A phenylalanine lies midway along the target strand that this nanobody's CDR3 loop follows, backbone to backbone. The target is a BamE domain-containing outer membrane protein assembly factor from unclassified Betaproteobacteria. All structures and binding effects here are inferred by computation, not observed.

Target: MTRTISRLLTVTALTLALAGCGSKLNEENFARIQDDMTEQQVIDLLGTPTETSSMGALGMSGTAAVWRDKNAAISVQFVNGKVRLKQFERAKP

Starting nanobody: QVQLVESGGGLVQPGGSLRLSCAASGSIFIFNNMGWYRQAPGKQRELVAHISSGGSTNYADSVKGRFTISRDNAKNTVYLQMNSLKPEDTAVYYCNELLGPAEGYEVIGVSGSGSWGQGTQVTVSS

Numbering is sequential along each chain, not by an antibody scheme. Substitutions belong to the nanobody and lie in CDR3 unless noted. Each mutant is built on and compared with the reference, the best design so far.

## Mutant 1

Is G104Y/V107W likely to be harmful to binding?

Result: Yes, likely very harmful. In the reference, Gly104 makes a backbone hydrogen bond with target Lys92, and Val107 rests against target Gln87 and Glu89. The mutant cannot be placed reliably. Aromatic bulk may disrupt the loop's fit, but neither substitution can be singled out.

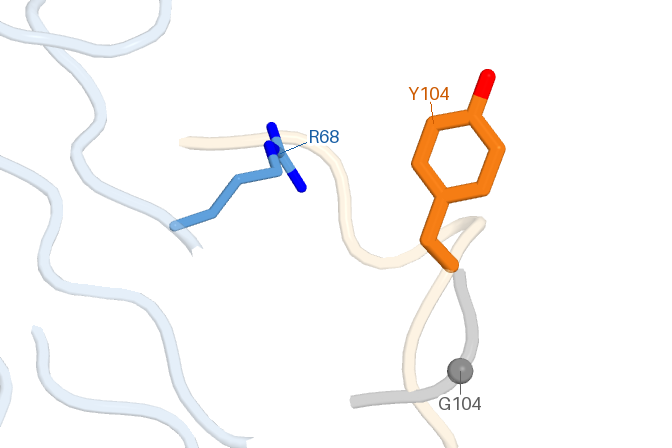
G104Y near target Arg68, with the old side chain gray, the new one orange and target residues blue. In every panel, a dashed line is a polar contact in that particular model; some don't hold up in repeat predictions, and the text doesn't count them.

## Mutant 2

Is V110F a neutral change for binding?

Result: No, it is predicted to be detrimental. Val110 lies against target Gln87, whereas the phenylalanine mutant has no dependable binding geometry. The ring may be too large here.

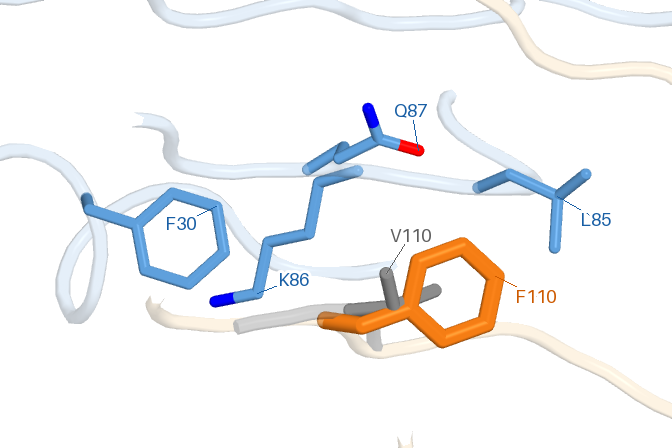
V110F with target Phe30, Leu85, Lys86 and Gln87.

## Mutant 3

Is binding diminished in the V107Y/G109M mutant?

Result: Yes, predicted binding is diminished. The reference has Val107 against target Gln87 and Glu89, and Gly109 paired with the backbone of target Phe88. The mutant's placement is uncertain, so contacts cannot show which substitution is responsible.

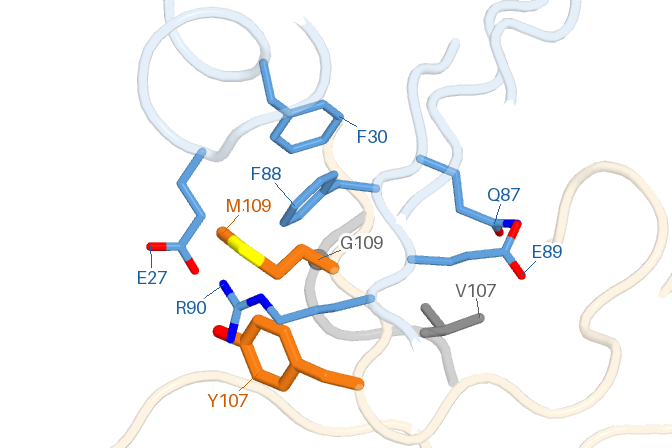
V107Y/G109M with target Phe30, Gln87, Phe88 and Glu89.

## Mutant 4

Does A102S make a better or a worse binder?

Result: A better one, by prediction. Ala102 hydrogen-bonds to target Glu89 through its backbone. Serine keeps that bond, and its hydroxyl reaches target Arg68 and Glu89. Able to both donate and accept hydrogen bonds, it plausibly suits these oppositely charged neighbours. This mutant becomes the reference.

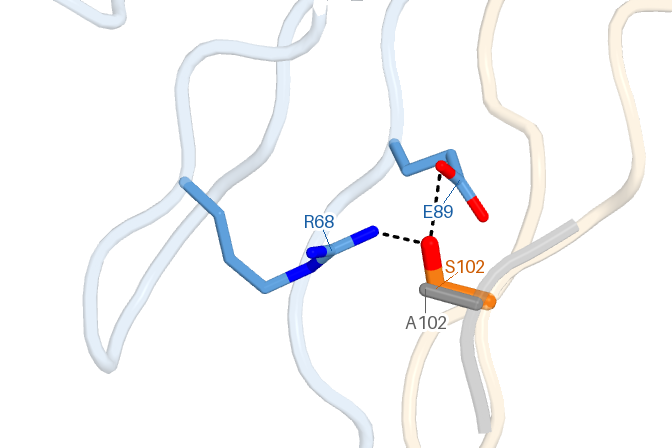
A102S with target Arg68 and Glu89.

## Mutant 5

What is the verdict on G100K/Y105I?

Result: Unfavourable, with weaker predicted binding. Tyr105 nestles among target Arg68, Ala72, Ala73, Glu89, Arg90 and Ala91 and hydrogen-bonds to the Asp69 backbone. Isoleucine only grazes Arg68 and Ala91, and the nanobody's Gly104 loses its backbone bond. Position 100 stays marginal as glycine or lysine, so the missing tyrosine is the likelier cause.

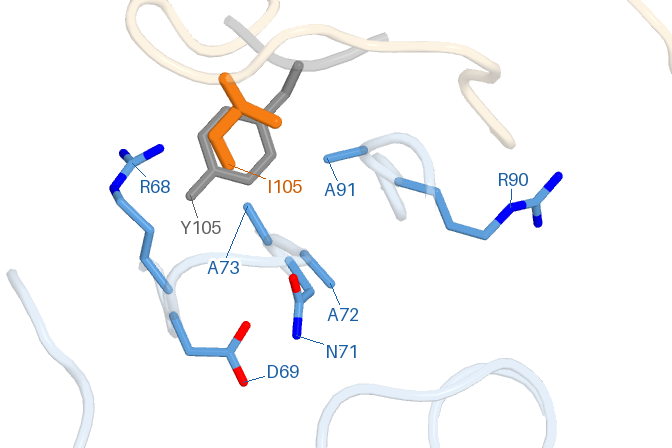
Y105I with target Arg68, Asp69, Ala73 and Ala91.

## Mutant 6

Is E106V likely to harm binding?

Result: No, it is likely neutral. Like glutamate, valine pairs with the backbone of target Arg90 and leans on Lys92, so the negative charge seems dispensable. The reference keeps Glu106.

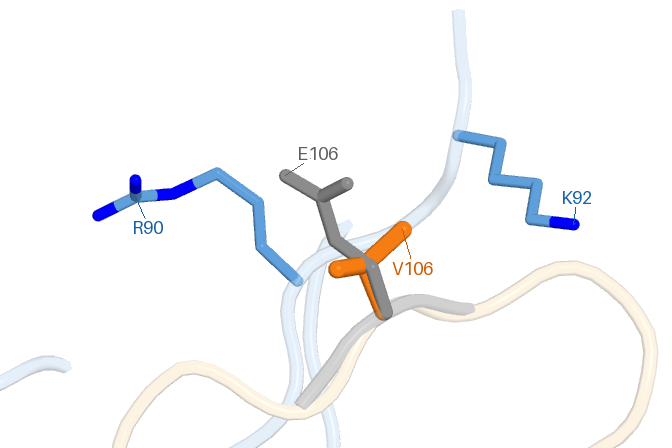
E106V with target Arg90 and Lys92.

## Mutant 7

Is Y105V/G112N neutral as far as binding goes?

Result: No, the computed effect is detrimental. Of the tyrosine's target partners, valine retains only Glu89 and Arg90, and the nanobody's Ser102 loses its bond to Arg68. Asn112 settles against target Leu85, which glycine only brushes, but this and small gains nearby apparently do not compensate.

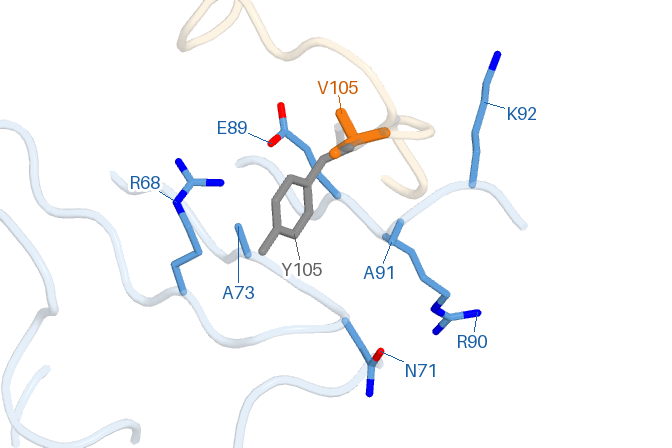
Y105V with target Arg68, Glu89, Arg90 and Ala91.

## Mutant 8

Does V110W diminish binding?

Result: Yes, modelled binding is diminished. Val110 touches target Leu85 and Gln87 in the current reference. Tryptophan keeps only Gln87, and CDR1 Phe31 leaves target Ala57. Together with V110F, this suggests that a compact side chain fits better than a ring.

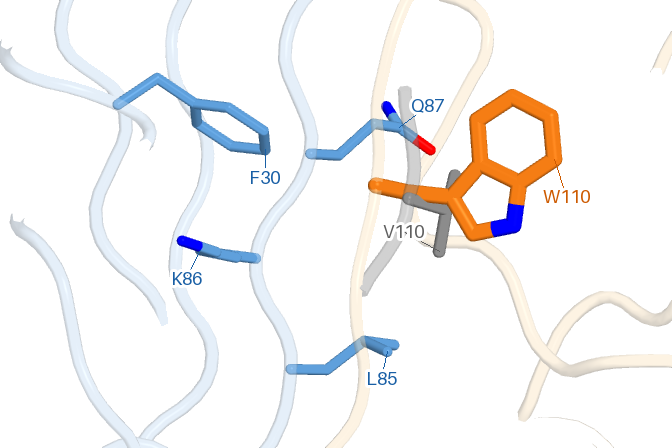
V110W with target Phe30, Leu85, Lys86 and Gln87.

## Mutant 9

Does L99N/P101R give a better or a worse binder?

Result: A worse one, as predicted. Leu99 covers target Ser75, Val76, Gln77, Leu85 and Gln87. Asparagine gains hydrogen bonds to Ser75 but gives up Val76 and Gln77. Arg101 forms a salt bridge with target Glu89, which proline hardly reaches. The new polar contacts may not repay the lost nonpolar coverage, though the substitutions cannot be separated.

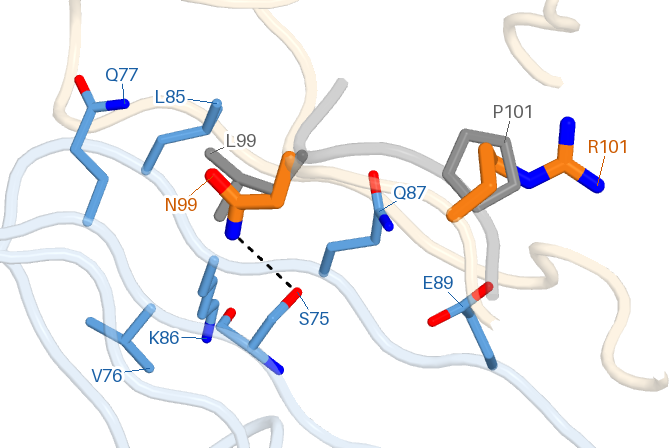
L99N/P101R with target Ser75, Val76, Gln77, Leu85 and Glu89.

## Mutant 10

What is the verdict on S27M/Y105E?

Result: Very unfavourable, with much weaker predicted binding. Ser27, in CDR1, only skims target Met60, while Tyr105 is extensively engaged. No reliable complex emerges for the mutant. Trading the ring for a negative charge near target Glu89 is a plausible cause, although methionine may contribute.

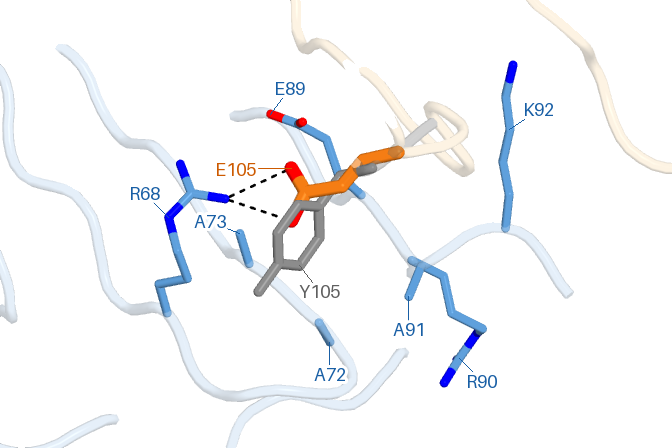
Y105E with target Arg68, Ala73, Glu89 and Ala91.

## Mutant 11

Is L99Y likely to be harmful?

Result: Yes, it is likely to harm binding. Tyrosine abandons leucine's patch and its backbone bond to target Gln87, lying instead against target Glu51, Ser53, Ala64 and Val66. The nanobody's Glu97 also loses the salt bridge it makes with target Arg84 in the reference. The ring probably does not fit the original space.

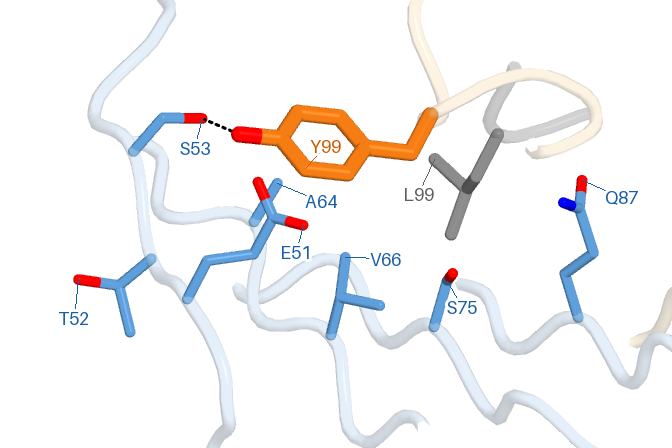
L99Y with target Glu51, Ser53, Ala64 and Val66.

## Mutant 12

Is L99A a neutral change?

Result: No, it is expected to weaken binding. Alanine reaches only target Ser75, while CDR1 Ile28 and Phe31 lose target Arg84 and Ala57, respectively. Alanine seems too small and tyrosine too large, suggesting that leucine's size matters.

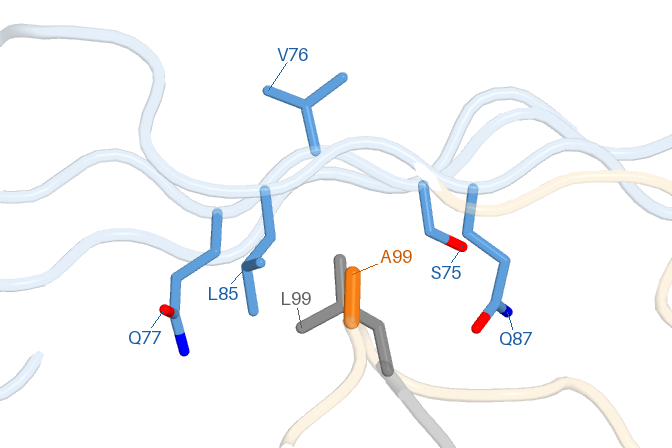
L99A with target Ser75, Val76, Gln77, Leu85 and Gln87.

## Mutant 13

Is binding diminished by Y105L/S113Y?

Result: Yes, computed binding is diminished. Leucine preserves much of the tyrosine's packing and adds target Asn71, but loses Arg68 and the Asp69 hydrogen bond. Tyr113 meets target Asp35 but lacks serine's backbone pairing with Arg84. Either loss could matter.

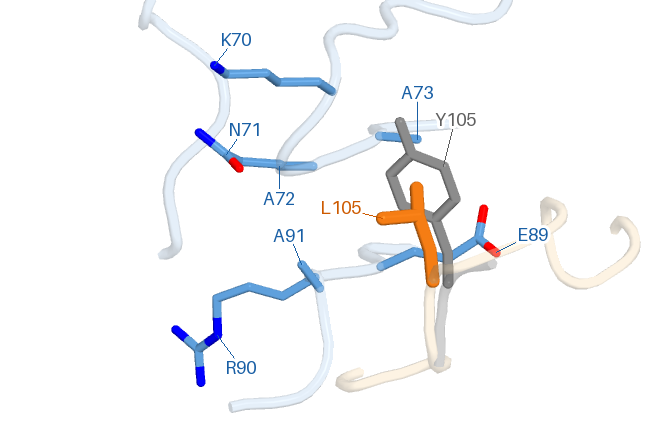
Y105L with target Asn71, Ala72, Ala73 and Glu89.

## Mutant 14

Does E97Y/Y105R make a better or a worse binder?

Result: A far worse one, by prediction. Tyr97 trades the salt bridge with target Arg84 for contact with Met55 and Gln77. Arg105 keeps the bond to target Asp69 but loses Ala73 and Ala91 and brings a positive charge close to Arg68. Lost attraction and added repulsion may compound each other.

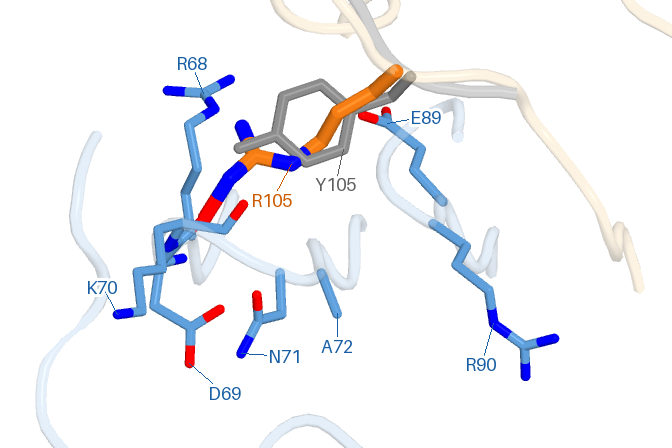
Y105R with target Arg68, Asp69, Glu89 and Arg90.

## Mutant 15

What is the verdict on G100K/E106V?

Result: Favourable, as predicted binding improves. Lys100, like glycine, only grazes target Gln87 and Glu89, and Val106 keeps glutamate's contacts with target Arg90 and Lys92. Since E106V alone is about neutral, lysine seems to contribute, by itself or with valine, but the contacts do not explain how. Both substitutions enter the reference.

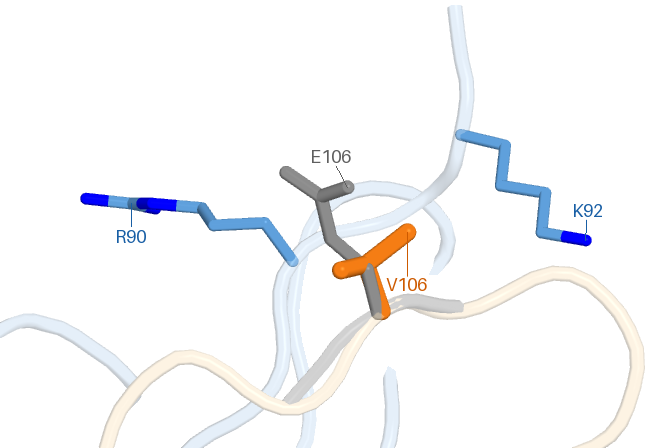
E106V with target Arg90 and Lys92.

## Mutant 16

Is G109E likely to harm binding?

Result: No, it is likely beneficial. Glutamate preserves glycine's backbone pairing with target Phe88 and adds contact with Phe30 on a nearby helix. No salt bridge appears, so the gain may come from packing. Methionine here, tried only alongside V107Y, offers no clean comparison. This mutant becomes the reference.

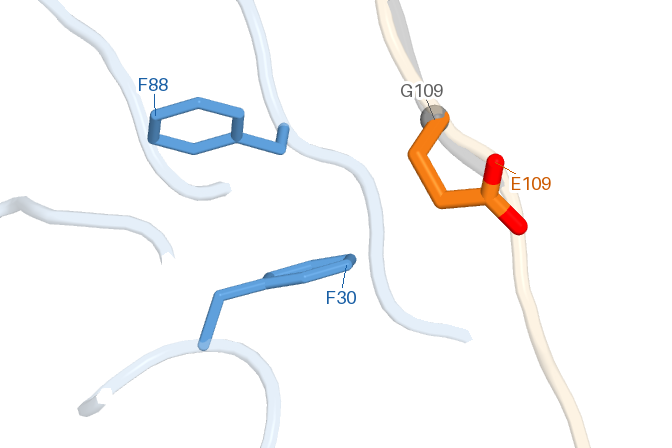
G109E with target Phe30 and Phe88.

## Mutant 17

Is E97Q neutral for binding?

Result: No, it is predicted to be detrimental. Glutamine resembles glutamate in size but is uncharged. It loses the salt bridge with target Arg84 and only brushes Leu85, which suggests that the charge matters. The reference keeps Glu97.

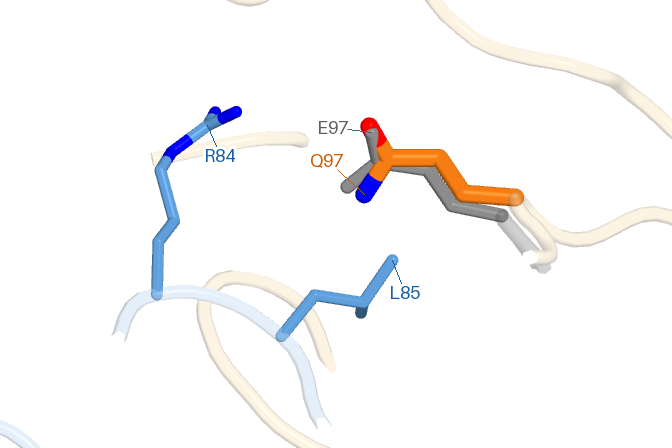
E97Q with target Arg84 and Leu85.

## What the target wants

The best design is mutant 16, carrying G100K/A102S/E106V/G109E. Its interface is confidently modelled, and its predicted binding is far better than the starting nanobody's.

Final nanobody: QVQLVESGGGLVQPGGSLRLSCAASGSIFIFNNMGWYRQAPGKQRELVAHISSGGSTNYADSVKGRFTISRDNAKNTVYLQMNSLKPEDTAVYYCNELLKPSEGYVVIEVSGSGSWGQGTQVTVSS

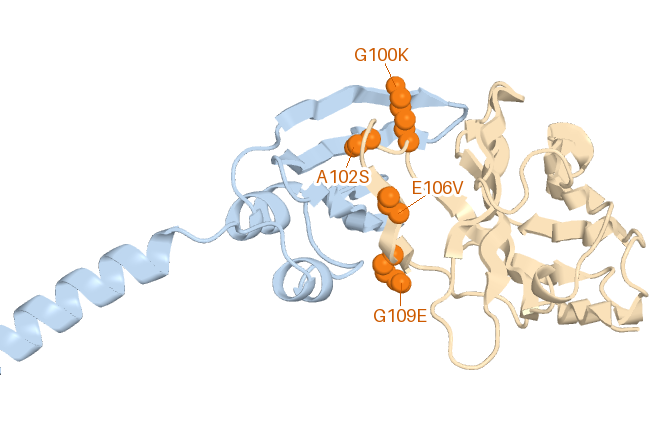
The final complex, with the target pale blue, the nanobody pale orange and side chains that differ from the start as orange spheres.

The predictions favor a CDR3 that pairs its backbone with target Arg84, Lys86, Phe88, Arg90 and Lys92. On the nanobody, they favor a negative charge at 97 facing target Arg84, a medium-sized nonpolar leucine at 99, a small hydroxyl at 102 between target Arg68 and Glu89, and a compact valine at 110. Tyrosine at 105 appears central, offering both a broad ring and a hydrogen bond, although it is never replaced alone. Glutamate at 109 usefully reaches target Phe30, and Lys100 with Val106 is favored for unclear reasons.

The predictions disfavor rings at 110, a much smaller or larger residue at 99, and loss of the charge at 97. With less certainty, because the evidence comes from paired substitutions, they also argue against aromatics at 104 or 107 and aliphatic or charged replacements for Tyr105.